Redesigning an antibody against a moth pheromone-binding protein

A surface that mixes greasy side chains with charged ones poses a chemical problem: a binder must cover the first kind without stripping water from the second and leaving it unpaired. This largely helical site on the pheromone-binding protein of Antheraea polyphemus presented such a mixture. Nothing here was measured; all structures and binding outcomes were computed predictions.

Target sequence: SPEIMKNLSNNFGKAMDQCKDELSLPDSVVADLYNFWKDDYVMTDRLAGCAINCLATKLDVVDPDGNLHHGNAKDFAMKHGADETMAQQLVDIIHGCEKSAPPNDDKCMKTIDVAMCFKKEIHKLNWVPNMDLVIGEVLAEV

Starting antibody Fv: VH: QVQLVQSGAEVKKPGASVKVSCKASGYTFALYGMHWVRQAPGQGLEWMGYINPKTGKTKYNEKFRGKATMTSDTSASTAYMELSSLRSDDTAVYYCARAFFLTLIIAYWGQGTTVTVSS VL: DIVMTQSPSTLSASVGDRVTITCKASQDVDNNVAWYQQKPGKAPKLLISDADDLDSGVPSRFSGSGSGTEFTLTISSLQPDDFATYFCQQTFKLPLTFGQGTKLEIK

Modelled complex:
């Protein structure tokens, strides 16, 4: 559901302050992550991929190779509002995206390919969240 | 390093207005809502509302509708809150605050601005 | 509006004690609760988010638990620096609401 995806995206992004400092992320990359769910957004900046990989690592949802940790990702989703069925579905989508992505030794670029595939699959389910920074307007409508 | 620096203490008479400023630094001002929180002397914390600096849209706690007006100047990275028709029960410390990215978890607070309304 | 009810309002304890503060939400908020510490004359300081996620730099003697409607903040071994007022807050939806506060007094 869009509401659960909003909650998951918000909690995934919570680690942003740590990753911003560690990677010296420019403001443009922060803006990229804000725009992630918008229909026409295509992630082209390698640093945005690095940011997502950093966030996933901080939340312990990826292994050292940058691949999804299935158990931890499922637990993360359930902790933040997904039921078991939805959490498993999200894990399956990401896993499928990892299998279909071109091989790439660059974790940041691999993360971009997986994230864009994931976004496409979430669009097919009509689960795309509205991530407007007008928090009260957006969250009050849930 | 996120920093919110508020304007100094104000002493006002009943019926006056006051405008509190909150200058932000260390982050992209337009991407984060600015929250305002009130604390009357010896009392708890009350959320007053927020402003989206990118769009100028606001959301007010109904208790403060018509009392508070929140604005921002993105070019100055500054948020403002104006209180109108001040009464003695508007005496409080007023905080600006920012949440973590894309959350309602308030993580960064200004130092507070004491507004005292007395005859 | 979601009402957050804290108990107790005032708590007296000795250094070394285990202290527990409870917060009850008037409706299900999942894990969307934060805890703050406030010392006199200072802004609140975030201690815990998402019910149990300790904020960076917060001593490990602080912990949180709960989900749904009932939440706790625990200090495992009270230190002199812990004299303060503690607030819970629901982070689930607007308007954001805080508990009325718990004043922790050290004997």

Numbering is sequential along each chain. Antibody residues are marked VH or VL, and unmarked residues belong to the target.

At the start, VH Leu31 and VH Phe101 lay against Val30 and Tyr34. VH Arg98 formed a salt bridge with Asp17, while VL Asp50 and VL Asp53 paired with Lys14. Each round mutated the incumbent, the best design so far.

Round 1 changed VH tyrosine 50 to valine and VH phenylalanine 101 to leucine. By the model's reckoning, the variant was probably a weaker binder than the incumbent. VH Val50, lacking a hydroxyl, lost the hydrogen bond to the Ile135 backbone and touched Val138 instead. VH Leu101 kept Met16, Val30 and Tyr34 but no longer reached Gly13. The smaller side chains may have fitted less well, though their effects could not be separated.

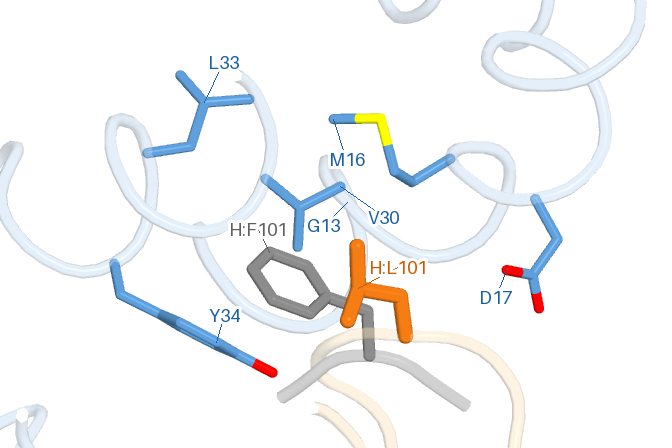
VH phenylalanine 101 (gray) to leucine (orange), with target Gly13, Met16, Val30 and Tyr34 in blue. These views use one predicted model apiece and draw its polar contacts as dashes; the description keeps to bonds found in a majority of the models.

Round 2 changed VH leucine 31 to valine, VH asparagine 52 to valine and VH leucine 104 to tyrosine. According to the prediction, this variant bound worse than the incumbent. The antibody shifted, and VH residue 31 left Val30 and Tyr34 for Leu139 and Val142. VH Val52 met Val138, and VH Tyr104 hydrogen-bonded to the backbone of Leu133 and Val134. These new contacts apparently did not repay the disruption.

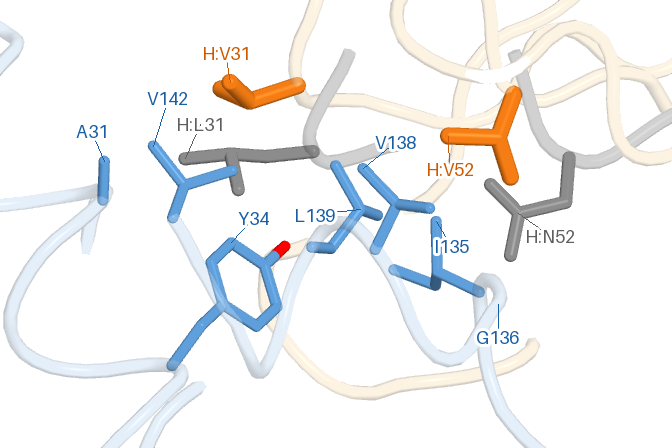
VH leucine 31 and VH asparagine 52, each to valine, with target Tyr34, Val138, Leu139 and Val142.

Round 3 changed VH glycine 26 to glutamate, VH tyrosine 50 to threonine and VL leucine 94 to aspartate. For predicted binding, the combination was probably detrimental. VH residue 26 lost its backbone hydrogen bond to Lys20, VH residue 50 exchanged its hold on Ile135 for contact with Val134, and VL Asp94 only grazed Val134. As in round 1, losing the ring at VH 50 was one possible cause.

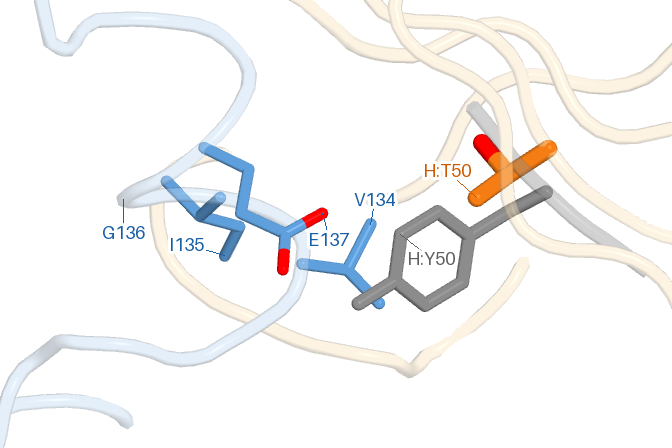
VH tyrosine 50 to threonine, with target Val134 through Glu137.

Round 4 changed VH asparagine 52 to lysine. The estimated affinity was close to that of the incumbent, which stayed. The asparagine had no steady partner, whereas the lysine, in a shifted pose, formed salt bridges with Glu137 and Glu141. Exposed ion pairs often return little more than the cost of shedding water, which may explain the tie.

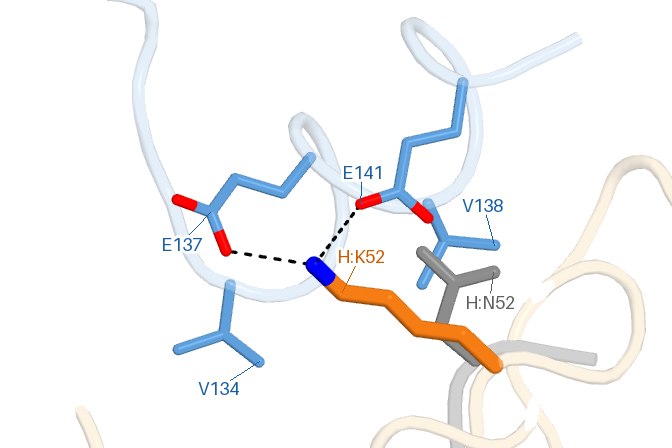
VH asparagine 52 to lysine, with target Glu137 and Glu141 and the old antibody overlaid on the new pose.

Round 5 changed VH threonine 55 to tryptophan. The computed consequence for complex formation was negligible, and the mutation was dropped. The indole reached Ala140 and Glu141, where threonine had made no lasting contact, but the antibody moved and lost its hydrogen bond to Lys20. Gains and losses may have cancelled.

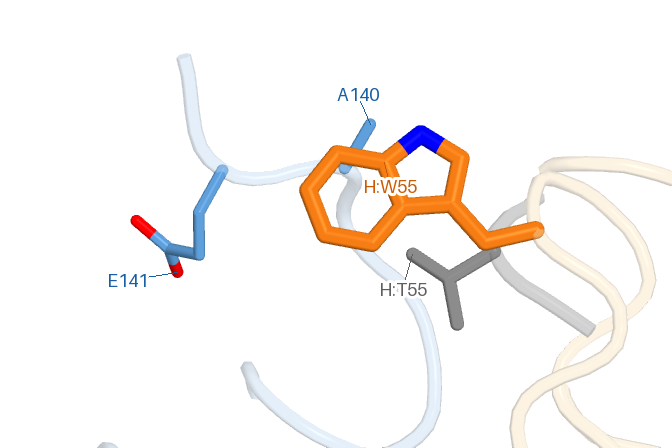
VH threonine 55 to tryptophan, with target Ala140 and Glu141 and the old antibody overlaid on the new pose.

Round 6 changed VH leucine 31 to tyrosine, VH asparagine 52 to tyrosine and VL asparagine 31 to lysine. The modelled grip was probably loosened, leaving the starting design as incumbent. VH Tyr31 added Ala31 to the leucine's contacts, and VH Tyr52 met Ile135 and Leu139. VL Lys31, however, brought a positive charge near Lys79, and that repulsion may have outweighed the added packing.

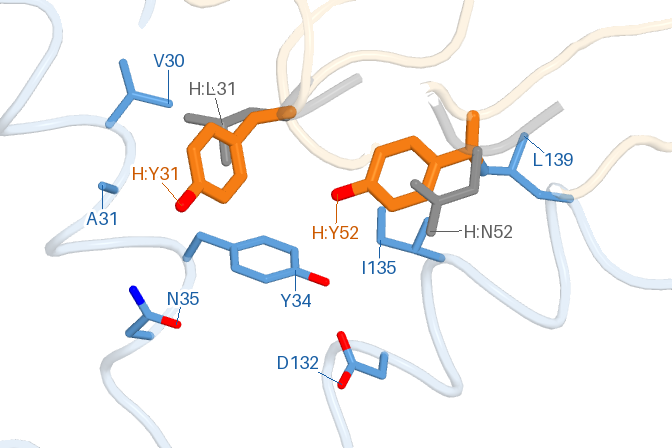
VH leucine 31 and VH asparagine 52, each to tyrosine, with target Val30, Ala31, Tyr34, Ile135 and Leu139.

Round 7 changed VH leucine 31 to phenylalanine and VL serine 56 to threonine. The model judged this a stronger binder, and it became the incumbent. VH Phe31 rested on Val30 and Ala31, where leucine had touched Val30 and Tyr34. VL Thr56 hydrogen-bonded to Gln18, which serine had only brushed. Either the broad ring against the helix or the polar contact could have supplied the gain.

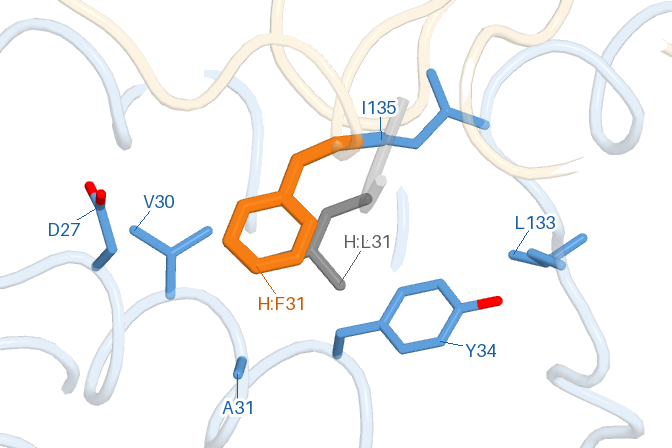
VH leucine 31 to phenylalanine, with target Val30, Ala31 and Tyr34.

Round 8 changed VH threonine 28 to alanine. The variant was predicted to bind better and was carried forward. Threonine had hydrogen-bonded to Asp27; alanine gave up that bond, stayed against Asp27 and also touched Val30. This lone mutation earned the credit, perhaps because a methyl group could nestle against the helix without the cost of burying a hydroxyl.

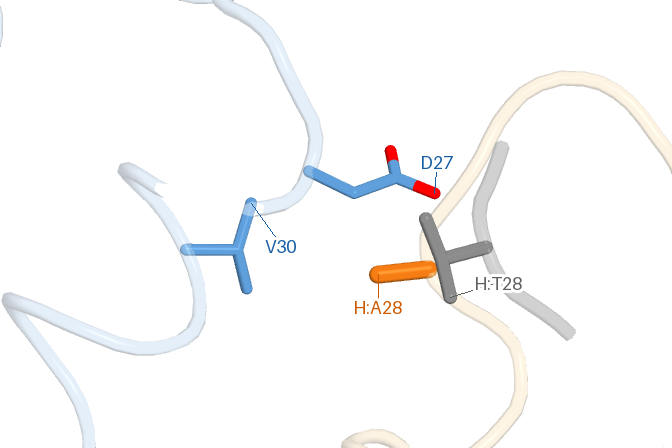
VH threonine 28 to alanine, with target Asp27 and Val30.

Round 9 changed VH arginine 98 to lysine, VL aspartate 50 to tyrosine and VL aspartate 52 to phenylalanine. For computed binding, the set was severely detrimental. VH Lys98 kept the salt bridge to Asp17, but VL residues 50 and 52 lost theirs to Lys14 and Lys79, respectively. The tyrosine met Asn10 and Asn11, and the phenylalanine leaned on Lys79. Lost charge pairing was a likely cause, although VH Tyr108 also left Asp17 as the pose changed.

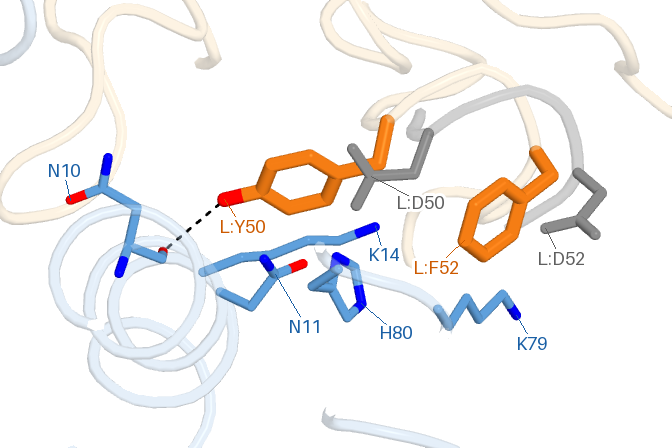
VL aspartate 50 to tyrosine and VL aspartate 52 to phenylalanine, with target Asn10, Asn11, Lys14 and Lys79.

Round 10 changed VH alanine 28 to lysine, VH phenylalanine 31 to serine and VH threonine 55 to tyrosine. Affinity was estimated to be far below the incumbent's. Two nonpolar side chains that had covered Val30 were replaced by polar ones, but the variant could not be placed reliably, so its contacts offered no explanation.

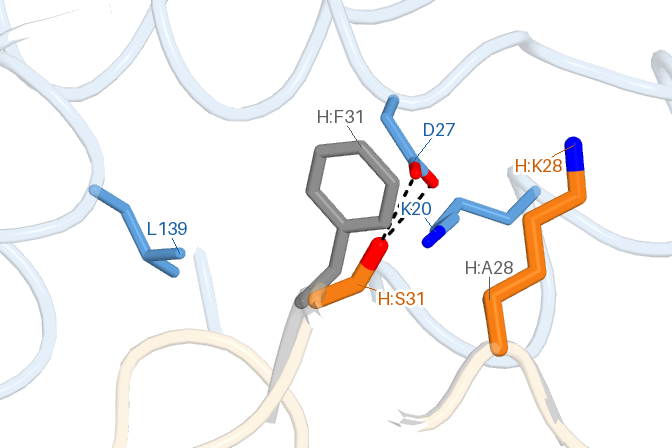
VH phenylalanine 31 to serine and VH alanine 28 to lysine, with target Lys20, Asp27 and Leu139 and the old antibody overlaid on the new pose.

Round 11 changed VH alanine 28 to histidine, VL aspartate 52 to lysine and VL threonine 56 to methionine. The predicted consequence for complex formation was a large loss. VH His28 kept Asp27 but lost Val30, as did VH Phe31 and VH Phe101 lose Val30 in the shifted pose. Charge reversal at VL 52 removed the salt bridge to Lys79, while VL Met56 settled against Gln18. Both the bulkier histidine and the reversed charge may have hurt.

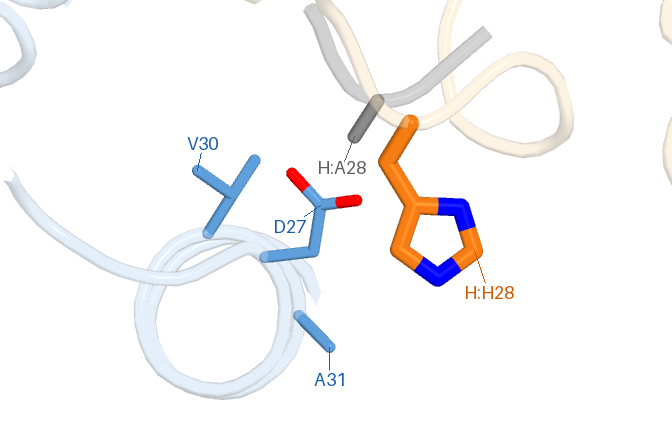
VH alanine 28 to histidine, with target Asp27, Val30 and Ala31.

Round 12 changed VH asparagine 52 to tyrosine and VH phenylalanine 100 to tyrosine. The modelled grip stayed much as it was, so the round 8 design remained the incumbent. VH Tyr52 reached Ile135, where asparagine had only skimmed Asp132. VH Tyr100 lay on Lys14 just as phenylalanine had, its hydroxyl finding no evident partner.

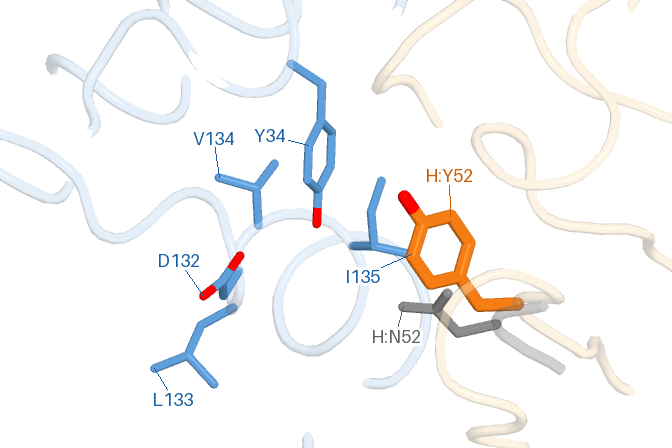
VH asparagine 52 to tyrosine, with target Tyr34, Asp132 and Ile135.

Round 13 changed VH asparagine 52 to phenylalanine, VL aspartate 30 to serine and VL asparagine 32 to phenylalanine. By the model's reckoning this was a slightly stronger binder, and it took over as incumbent. VH Phe52 only grazed Tyr34 and Leu139. The two VL positions, previously without steady partners, engaged the target's first helix: VL Ser30 hydrogen-bonded to Glu3, and VL Phe32 covered Glu3, Lys6 and Asn7. That wider footprint may explain the small gain.

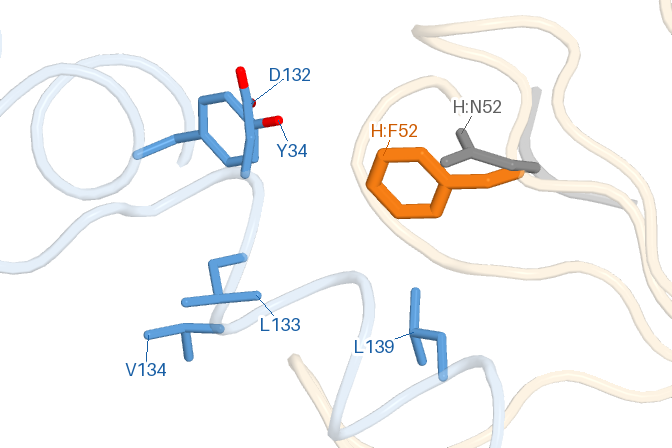
VH asparagine 52 to phenylalanine, with target Tyr34, Asp132 and Leu139.

Round 14 changed VH tyrosine 50 to phenylalanine and VH leucine 104 to valine. For predicted binding the pair was about neutral, and it was not kept. Both old side chains had touched Leu139, the tyrosine also bonding to its backbone. VH Phe50 now met Val138 and VH Val104 met Ile135, suggesting that this hydrophobic stretch offered alternative contacts of similar worth.

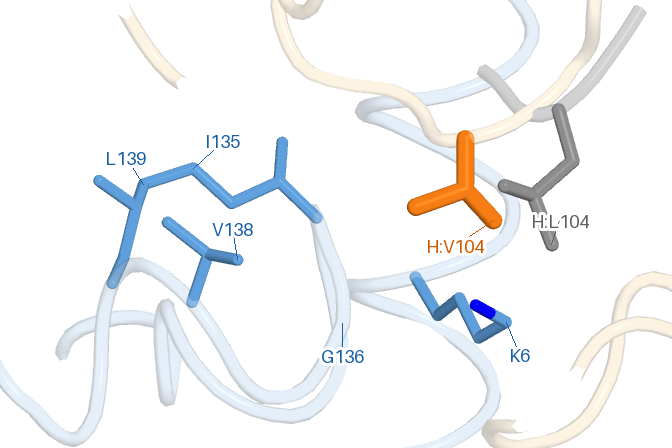
VH leucine 104 to valine, with target Ile135, Val138 and Leu139.

Round 15 changed VH phenylalanine 31 to tyrosine, VL phenylalanine 92 to tyrosine and VL leucine 96 to phenylalanine. The estimated affinity was higher than the incumbent's, and all three were kept. VH Tyr31 preserved contact with Val30, Ala31 and Tyr34. VL Tyr92 retained a backbone hydrogen bond to Lys6 and added Val142, while VL Phe96 had no steady target partner. Elsewhere, VH Lys54 gained a salt bridge to Asp132 but also approached Lys38. No single mutation could be credited, and VH Tyr31 had also appeared in the probably weaker variant of round 6, so a group's outcome said little about each member.

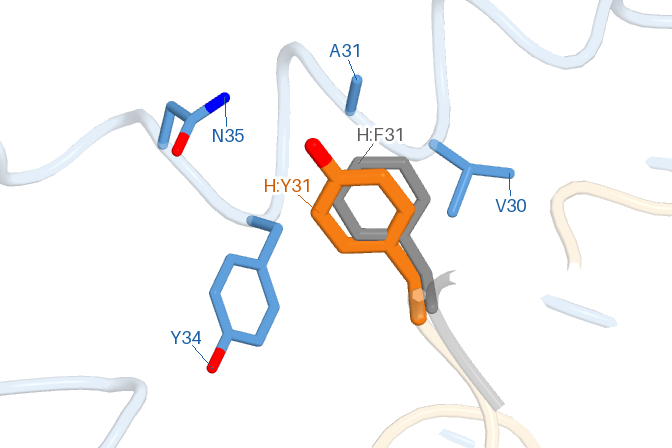
VH phenylalanine 31 to tyrosine, with target Val30, Ala31, Tyr34 and Asn35.

The round 15 design was the best overall, with a confidently modelled interface and predicted binding far better than at the start. It carried VH Ala28, Tyr31 and Phe52, together with VL Ser30, Phe32, Thr56, Tyr92 and Phe96.

Final antibody Fv: VH: QVQLVQSGAEVKKPGASVKVSCKASGYAFAYYGMHWVRQAPGQGLEWMGYIFPKTGKTKYNEKFRGKATMTSDTSASTAYMELSSLRSDDTAVYYCARAFFLTLIIAYWGQGTTVTVSS VL: DIVMTQSPSTLSASVGDRVTITCKASQDVSNFVAWYQQKPGKAPKLLISDADDLDTGVPSRFSGSGSGTEFTLTISSLQPDDFATYFCQQTYKLPFTFGQGTKLEIK

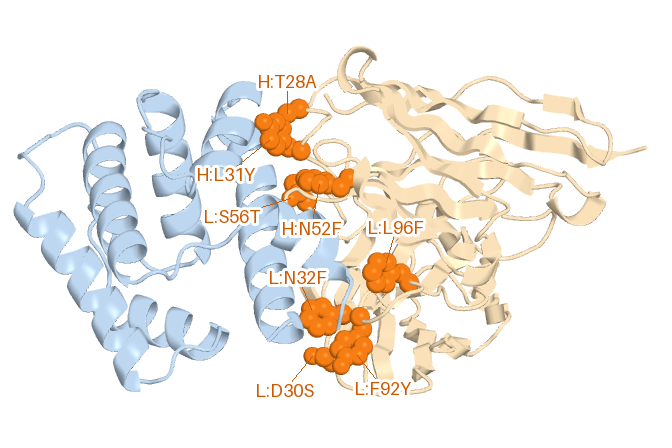
The final complex, with the target pale blue, the antibody pale orange and side chains that differ from the start as orange spheres.

The predictions favored a hydrophobic center flanked by matched charges. Around Val30, Ala31 and Tyr34, that meant a small side chain at VH 28 and aromatic rings at VH 31 and VH 101. In the best design, VH Phe52 and VH Leu102 extended the packing to Ile135, and VH Leu104 covered Leu139 and Ala140. VH Arg98 answered Asp17, and carboxylates at VL 50 and VL 53 answered Lys14. Serine at VL 30 and rings at VL 32 and VL 92 appeared to suit the region around Glu3 and Lys6, though they were tested only in groups.

The predictions disfavored variants that removed the acids at VL 50 and VL 52, placed lysine near Lys79, put bulk at VH 28, or put small side chains at VH 31 or VH 50, although each of these warnings came from combined mutations. Simply reaching further toward the target's C-terminal end, with lysine at VH 52 or tryptophan at VH 55, brought no predicted benefit.